# Designing a minibinder for glycine cleavage system H protein

The target is bacterial glycine cleavage system H protein.

Target sequence: MKVFPDDLLYSREHVWVRVDGDLATIGITDYAQENLGEVVSIELPEADSEVEQDEPFGTVESSTKGVVELVSPVSGEVISVNEDIADDIGIINSDPHDTGWLIIVEMSDMEELAELLDAKGYNDFVARETEGG

Starting binder: SMTRREQIELRLKQLRRQLGNAIKAKERHPRKAGERWRKAEQDGDMTPETAEAILQRLVNGEASLSARIADLEAEIAEVEAQ

Backbone model:
Amino acid sequence: MKVFPDDLLYSREHVWVRVDGDLATIGITDYAQENLGEVVSIELPEADSEVEQDEPFGTVESSTKGVVELVSPVSGEVISVNEDIADDIGIINSDPHDTGWLIIVEMSDMEELAELLDAKGYNDFVARETEGG
Amino acid sequence: SMTRREQIELRLKQLRRQLGNAIKAKERHPRKAGERWRKAEQDGDMTPETAEAILQRLVNGEASLSARIADLEAEIAEVEAQ
Repeated sequence: MKVFPDDLLYSREHVWVRVDGDLATIGITDYAQENLGEVVSIELPEADSEVEQDEPFGTVESSTKGVVELVSPVSGEVISVNEDIADDIGIINSDPHDTGWLIIVEMSDMEELAELLDAKGYNDFVARETEGG
Repeated sequence: SMTRREQIELRLKQLRRQLGNAIKAKERHPRKAGERWRKAEQDGDMTPETAEAILQRLVNGEASLSARIADLEAEIAEVEAQ
């Protein structure tokens, strides 16, 4: 057990969620950034747009893996996009669970959180994924 | 390679950007609720349950955004005191 903060929820698409009331801060996990390698570009939705659970909300380009879709863990309105990434995209690799956050969503359906894993469940999921290859 | 002063200035820049975005989100929040209301009317979906859900999202979302703004303001003040 390690590396995945206990105060976050996690999707099987390797996206974390921090819940603050109706707000969800969203980023990729340390597992995801490690598998991607160096992130060279990212496409995120605009503030005021809508996202839906299990649908792409953006894309990330890795120097070694090409373009990978970012799948939203929740539905709602995007209220903020991390503009600091434009200044230093490397924070996605160096600090993915904190300063490397991507978007904040005002959730439209709080029941969607039931689909997400806690830190222990996500760690078990990642362990099974690496063993099964 | 950044000095402590440079690190503080970068952090303040980040927090002020986030604060501005939270304020904009709060400002548009009632208009977004109005848009949801009108859409439900146009689609023939305006039941008492739908109306209550829209109003509850308006109240809860405003509270969450207000709390975020307050938290960002407090963090900015704390960093400024360093």

All structures and binding effects here are computed, and only experiments could confirm them.

## Contacts along both binder helices

Problem: The template, meaning the best design so far, is initially the starting binder. Evaluate its N21D/R68F mutant: better, worse, or equivalent?

Solution: Far worse, by prediction. Binder N21 only grazes target I79, S80, V81 and E83, while binder R68 rests against target L23. The mutant cannot be placed reliably on the target, so neither mutation can be singled out. Both are dropped.

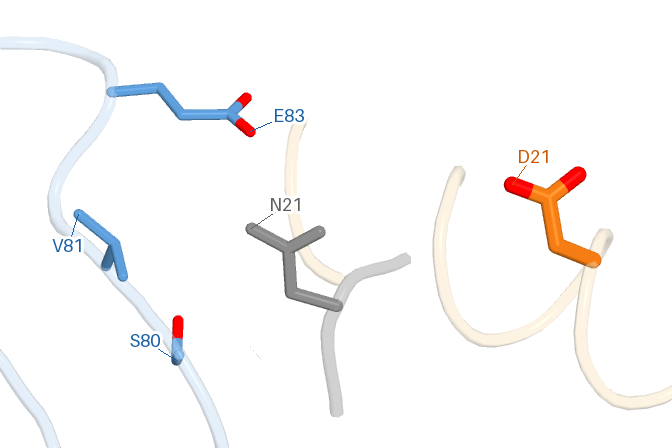
N21D overlaid on the template's pose, with the old side chain gray, the new one orange, and target S80, V81 and E83 blue. The close-ups each come from a single predicted structure, whose polar contacts are dashed; some don't hold up in repeat predictions, and the text doesn't count them.

Problem: If the template acquires R36I and S64V, which way does binding move?

Solution: Sharply downward, most likely. Binder R36 forms a salt bridge with target E77, and binder S64 hydrogen-bonds to the backbone of target D22. Hydrocarbon side chains can do neither, which may explain the drop. The template stays.

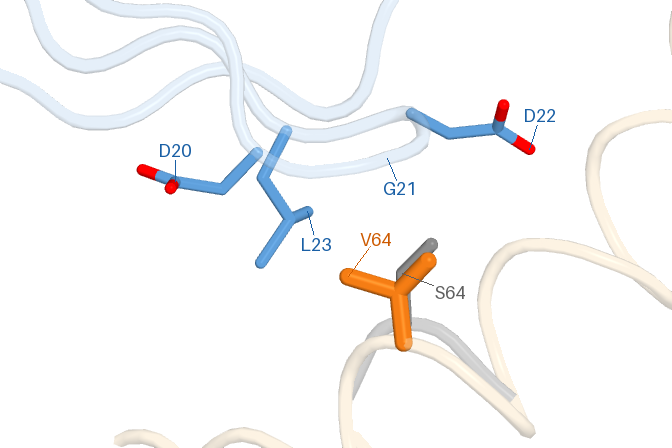
S64V overlaid on the template's pose, near target D20, D22 and L23.

Problem: Do R17L and S64A leave the target bound more firmly?

Solution: No, far less firmly in the prediction, so both are discarded. Binder R17 pairs with an acidic cluster, target E83, D84 and D87. Leucine removes that positive charge and alanine removes the hydroxyl of binder S64; either loss could matter.

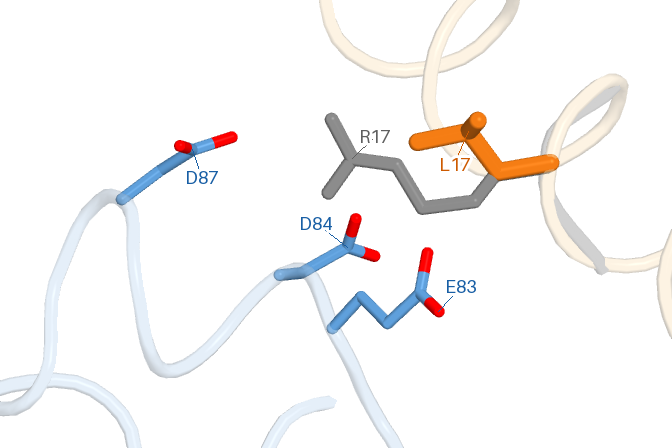
R17L superimposed on the template's pose, facing target E83, D84 and D87.

Problem: Is a mutant with R57K and L65F a better binder, a worse one, or equivalent?

Solution: A much worse one is predicted, and the template stands. On helix 2, binder R57 lies against target S108 and binder L65 against target L23. Lysine has less reach and phenylalanine more bulk, but no dependable model shows which matters.

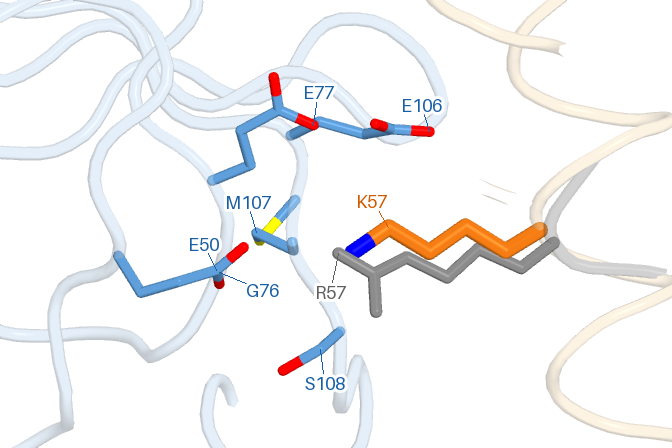
R57K laid onto the template's pose, near target E77, E106 and S108.

Problem: Suppose R57K comes with H29L instead. Where does binding go?

Solution: Steeply downward, most likely. Binder H29 only brushes target E106, and the mutant has no convincing placement. R57K is common to both rejected pairs, but neither isolates it.

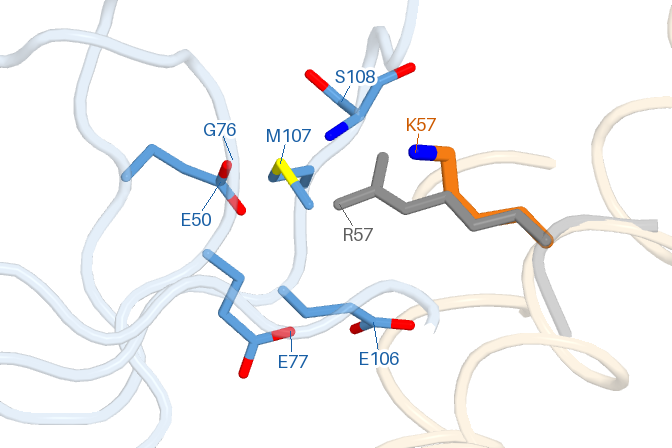
R57K from this pair, overlaid on the template's pose beside target E106, M107 and S108.

## Helix 1 and the target's acidic surface

Problem: Would N21E with R28M hold the target more firmly than the template does?

Solution: No, less firmly, as computed, so neither is kept. Binder R28 forms salt bridges with target D48 and E77 and hydrogen-bonds to the backbone of target I79. Neutral methionine cannot pair with those acids, a plausible cost. The glutamate's role is unclear without a reliable structure.

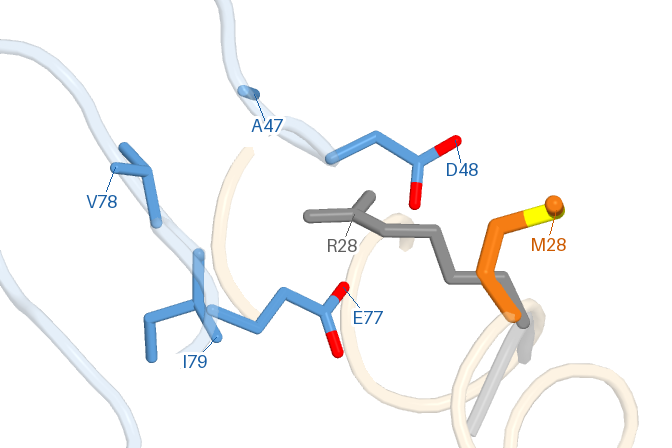
R28M overlaid on the template's pose, among target D48, E77 and I79.

Problem: Evaluate R17V with R68K: better, worse, or equivalent?

Solution: Predicted binding is far worse, and the template stays. Lysine keeps the charge of binder R68 near target L23, but valine, like leucine earlier, offers none to target E83, D84 and D87. That suggests binder R17 matters.

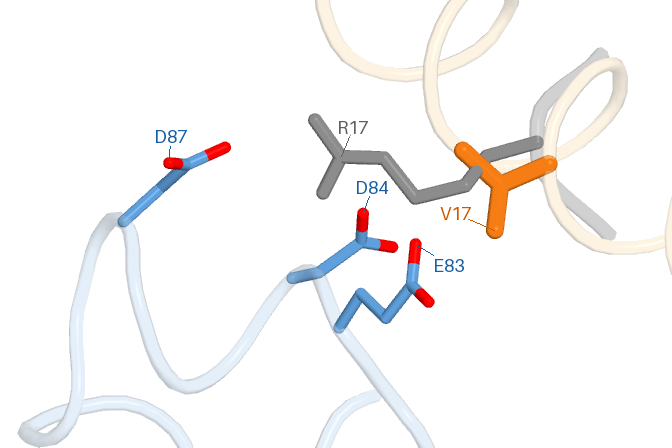
R17V laid onto the template's pose, opposite target E83, D84 and D87.

Problem: Imagine the template takes on Q7R and N21D. Which way does binding move?

Solution: Upward, most likely, and this mutant becomes the template. Where binder N21 made glancing contact, D21 sits against target S80 and hydrogen-bonds to it; carboxylates are good acceptors. Binder Q14 also gains a hydrogen bond to target D84. Binder position 7 has no persistent contact before or after, though arginine might be drawn toward this acidic target. Either mutation could be responsible.

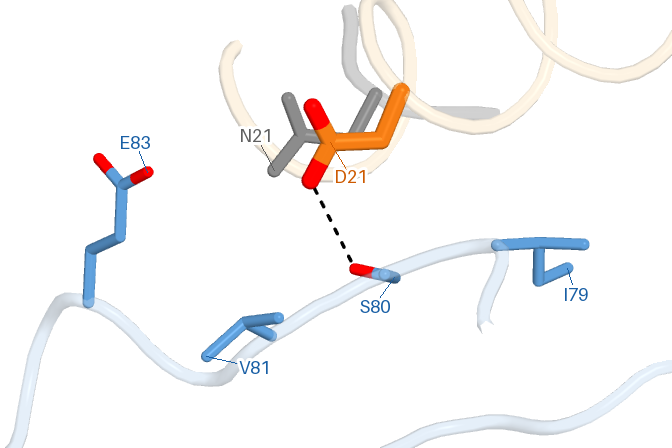
N21D beside target I79, S80, V81 and E83.

Problem: Do Q14E and S64M give a firmer hold than the new template has?

Solution: No, a far weaker hold is expected, and both are dropped. Binder Q14 hydrogen-bonds to target D84, which could repel a glutamate. Methionine at binder position 64 loses the hydroxyl and may crowd target D22 and L23.

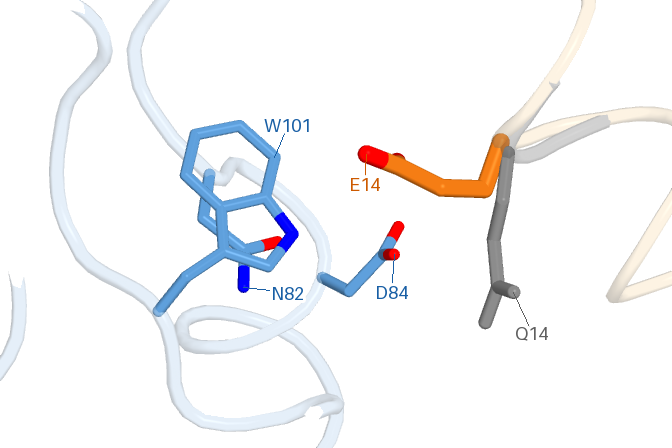
Q14E overlaid on the template's pose, near target N82, D84 and W101.

Problem: Judge R17Y with R57N: better binder, worse binder, or equivalent?

Solution: Much worse, according to the prediction. In this template, binder R17 forms salt bridges with target E83 and D84, and binder R57 with target E106. Both replacements are neutral, so lost charge pairing is a likely cause. Neither is kept.

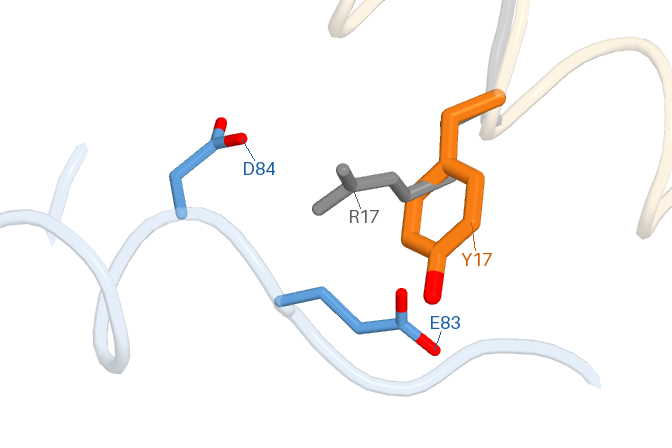
R17Y superimposed on the template's pose, beside target E83 and D84.

## The target's strands and neighboring loops

Problem: If the template acquires L55M and R68F, where does binding head?

Solution: Far downward, most likely, leaving the template unchanged. Binder L55 has no lasting target contact, and binder R68 leans on target L23. The mutant's placement is uncertain, and these contacts do not explain the drop.

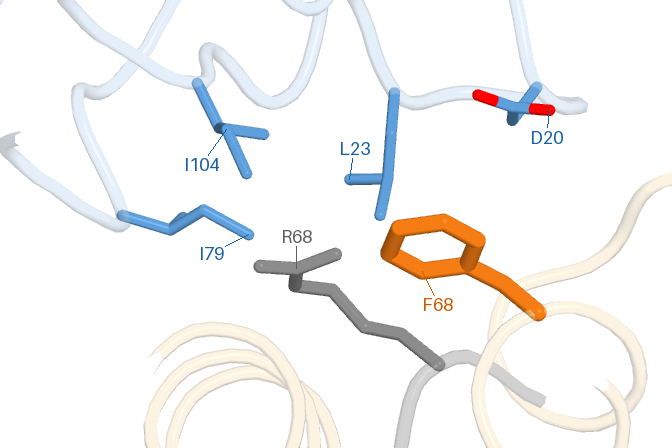
R68F with target D20, L23, I79 and I104.

Problem: Is the target bound more firmly after Q18F and R57F?

Solution: No, much less firmly, as modelled. Binder Q18 lies against target W101, where a rigid ring may not fit. Replacing binder R57 also forfeits its salt bridge to target E106. The pair is set aside.

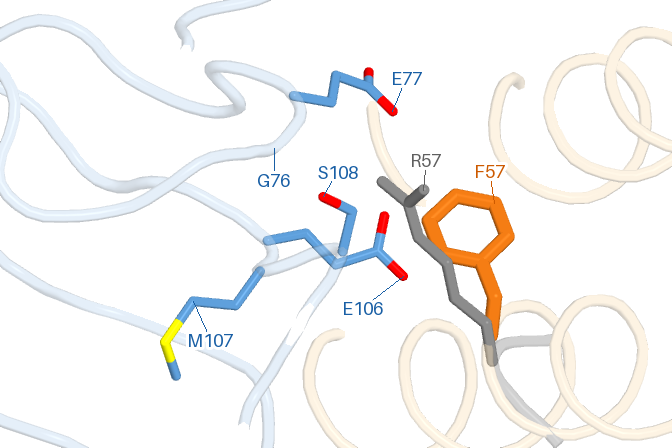
R57F overlaid on the template's pose, near target E77, E106 and S108.

Problem: Evaluate R28F with R36N: better, worse, or equivalent?

Solution: Far worse, by prediction, so the template stands. Both binder arginines pair with target E77, and R28 also reaches target D48. Removing both charges probably leaves this acidic patch poorly matched.

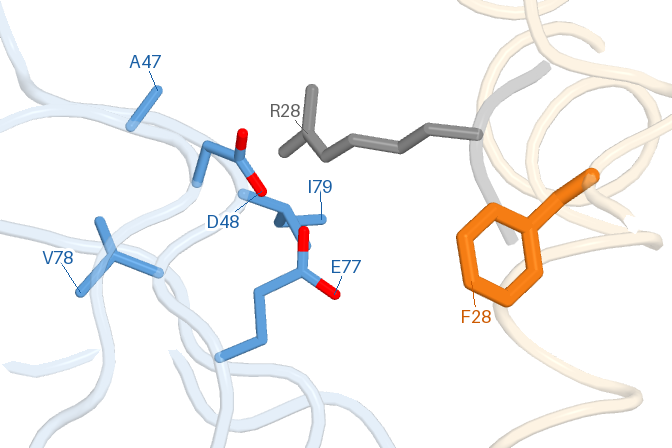
R28F laid onto the template's pose, among target D48, E77 and I79.

Problem: Suppose the template takes on Q18E and A22V. Which way does binding shift?

Solution: Downward, most likely, and neither is kept. Binder position 18 trades contact with target W101 for I104, while binder position 22 still has no steady partner. Binder K13 gains a salt bridge to target D87, but binder K32 loses one to target E50, and binder R68 nears the like-charged target R18. The costs may outweigh the gains.

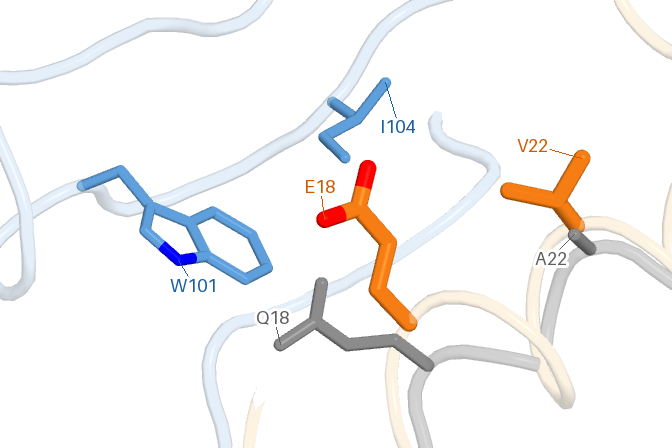
Q18E and A22V with target W101 and I104.

Problem: Do R68F and D71S leave the target bound more firmly than the template does?

Solution: Yes, far more firmly in the prediction, and this mutant becomes the template. Binder R68 touched only target L23, whereas F68 covers target D20, L23 and I104, a partly hydrophobic patch suited to a ring. Binder position 71 has no steady contact either way.

The binder also shifts: its R7 pairs with target D95 and its L10 meets target D84 and T99, while its Q14 and K32 give up some contacts. R68F fared badly with other partners, so its value seems to depend on context. D71S may help by removing negative charge.

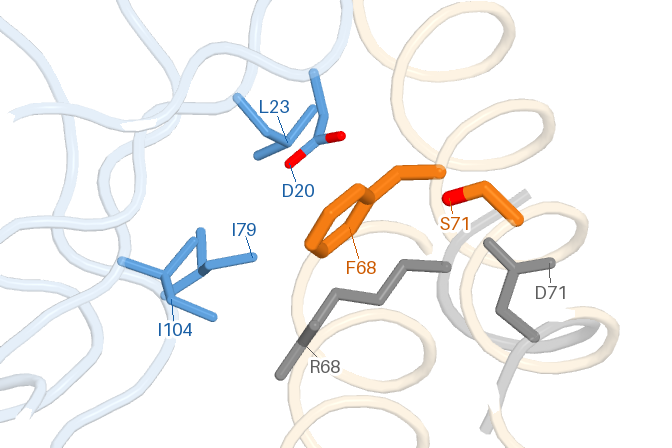
R68F and D71S with target D20, L23, I79 and I104.

Problem: Weigh R7Q with E62D: better binder, worse binder, or equivalent?

Solution: Far worse, as computed, and both are dropped. Binder R7 now forms salt bridges with target D95 and D98, which glutamine cannot replace. Binder E62 has no persistent target contact, making R7Q the likelier cause, although aspartate could also destabilize helix 2.

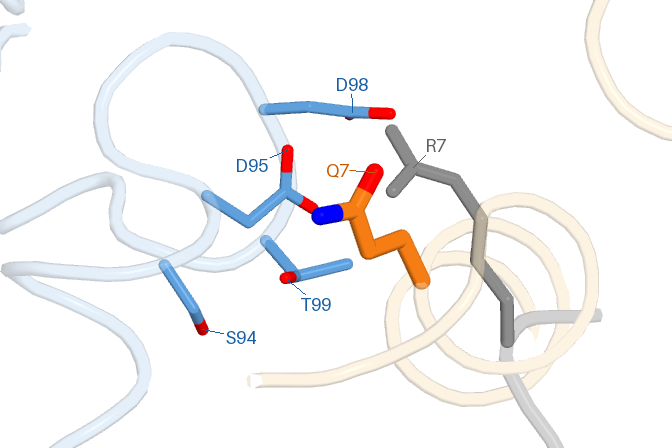
R7Q overlaid on the template's pose, near target D95, D98 and T99.

## The whole interface

The best design carries Q7R, N21D, R68F and D71S. It is predicted to bind far better than the starting binder, with a confidently modelled interface.

Final sequence: SMTRRERIELRLKQLRRQLGDAIKAKERHPRKAGERWRKAEQDGDMTPETAEAILQRLVNGEASLSAFIASLEAEIAEVEAQ

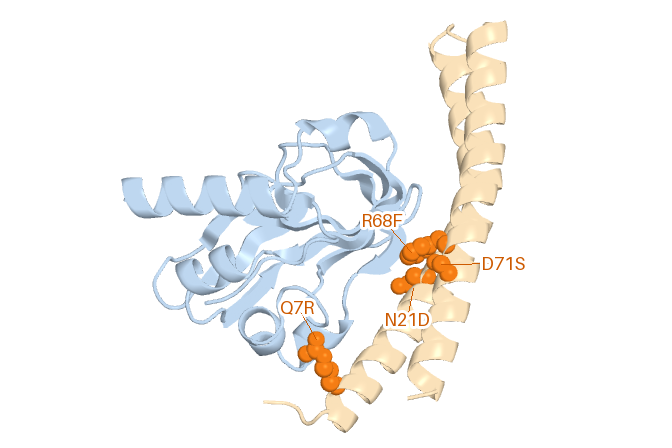
The final complex, with the target pale blue, the binder pale orange, and side chains that differ from the start as orange spheres.

The predictions favor positive side chains along binder helix 1: R7 facing target D95 and D98, K13 and R17 facing target D84 and E83, and R28 and K32 at the target's D48/E77 patch. Between these, they favor hydrogen-bonding groups, with binder Q14 at target T99 and W101 and binder D21 at target S80. On helix 2, they favor a small polar S64 beside target D22, and hydrophobic L65 and F68 over target L23, with F68 favored only alongside S71.

Because mutations came in pairs, these individual preferences are inferences. The predictions argue against neutralizing binder R7, R17, R28, R36 or R57, placing acids at binder positions 14 or 18, or making binder position 64 hydrophobic.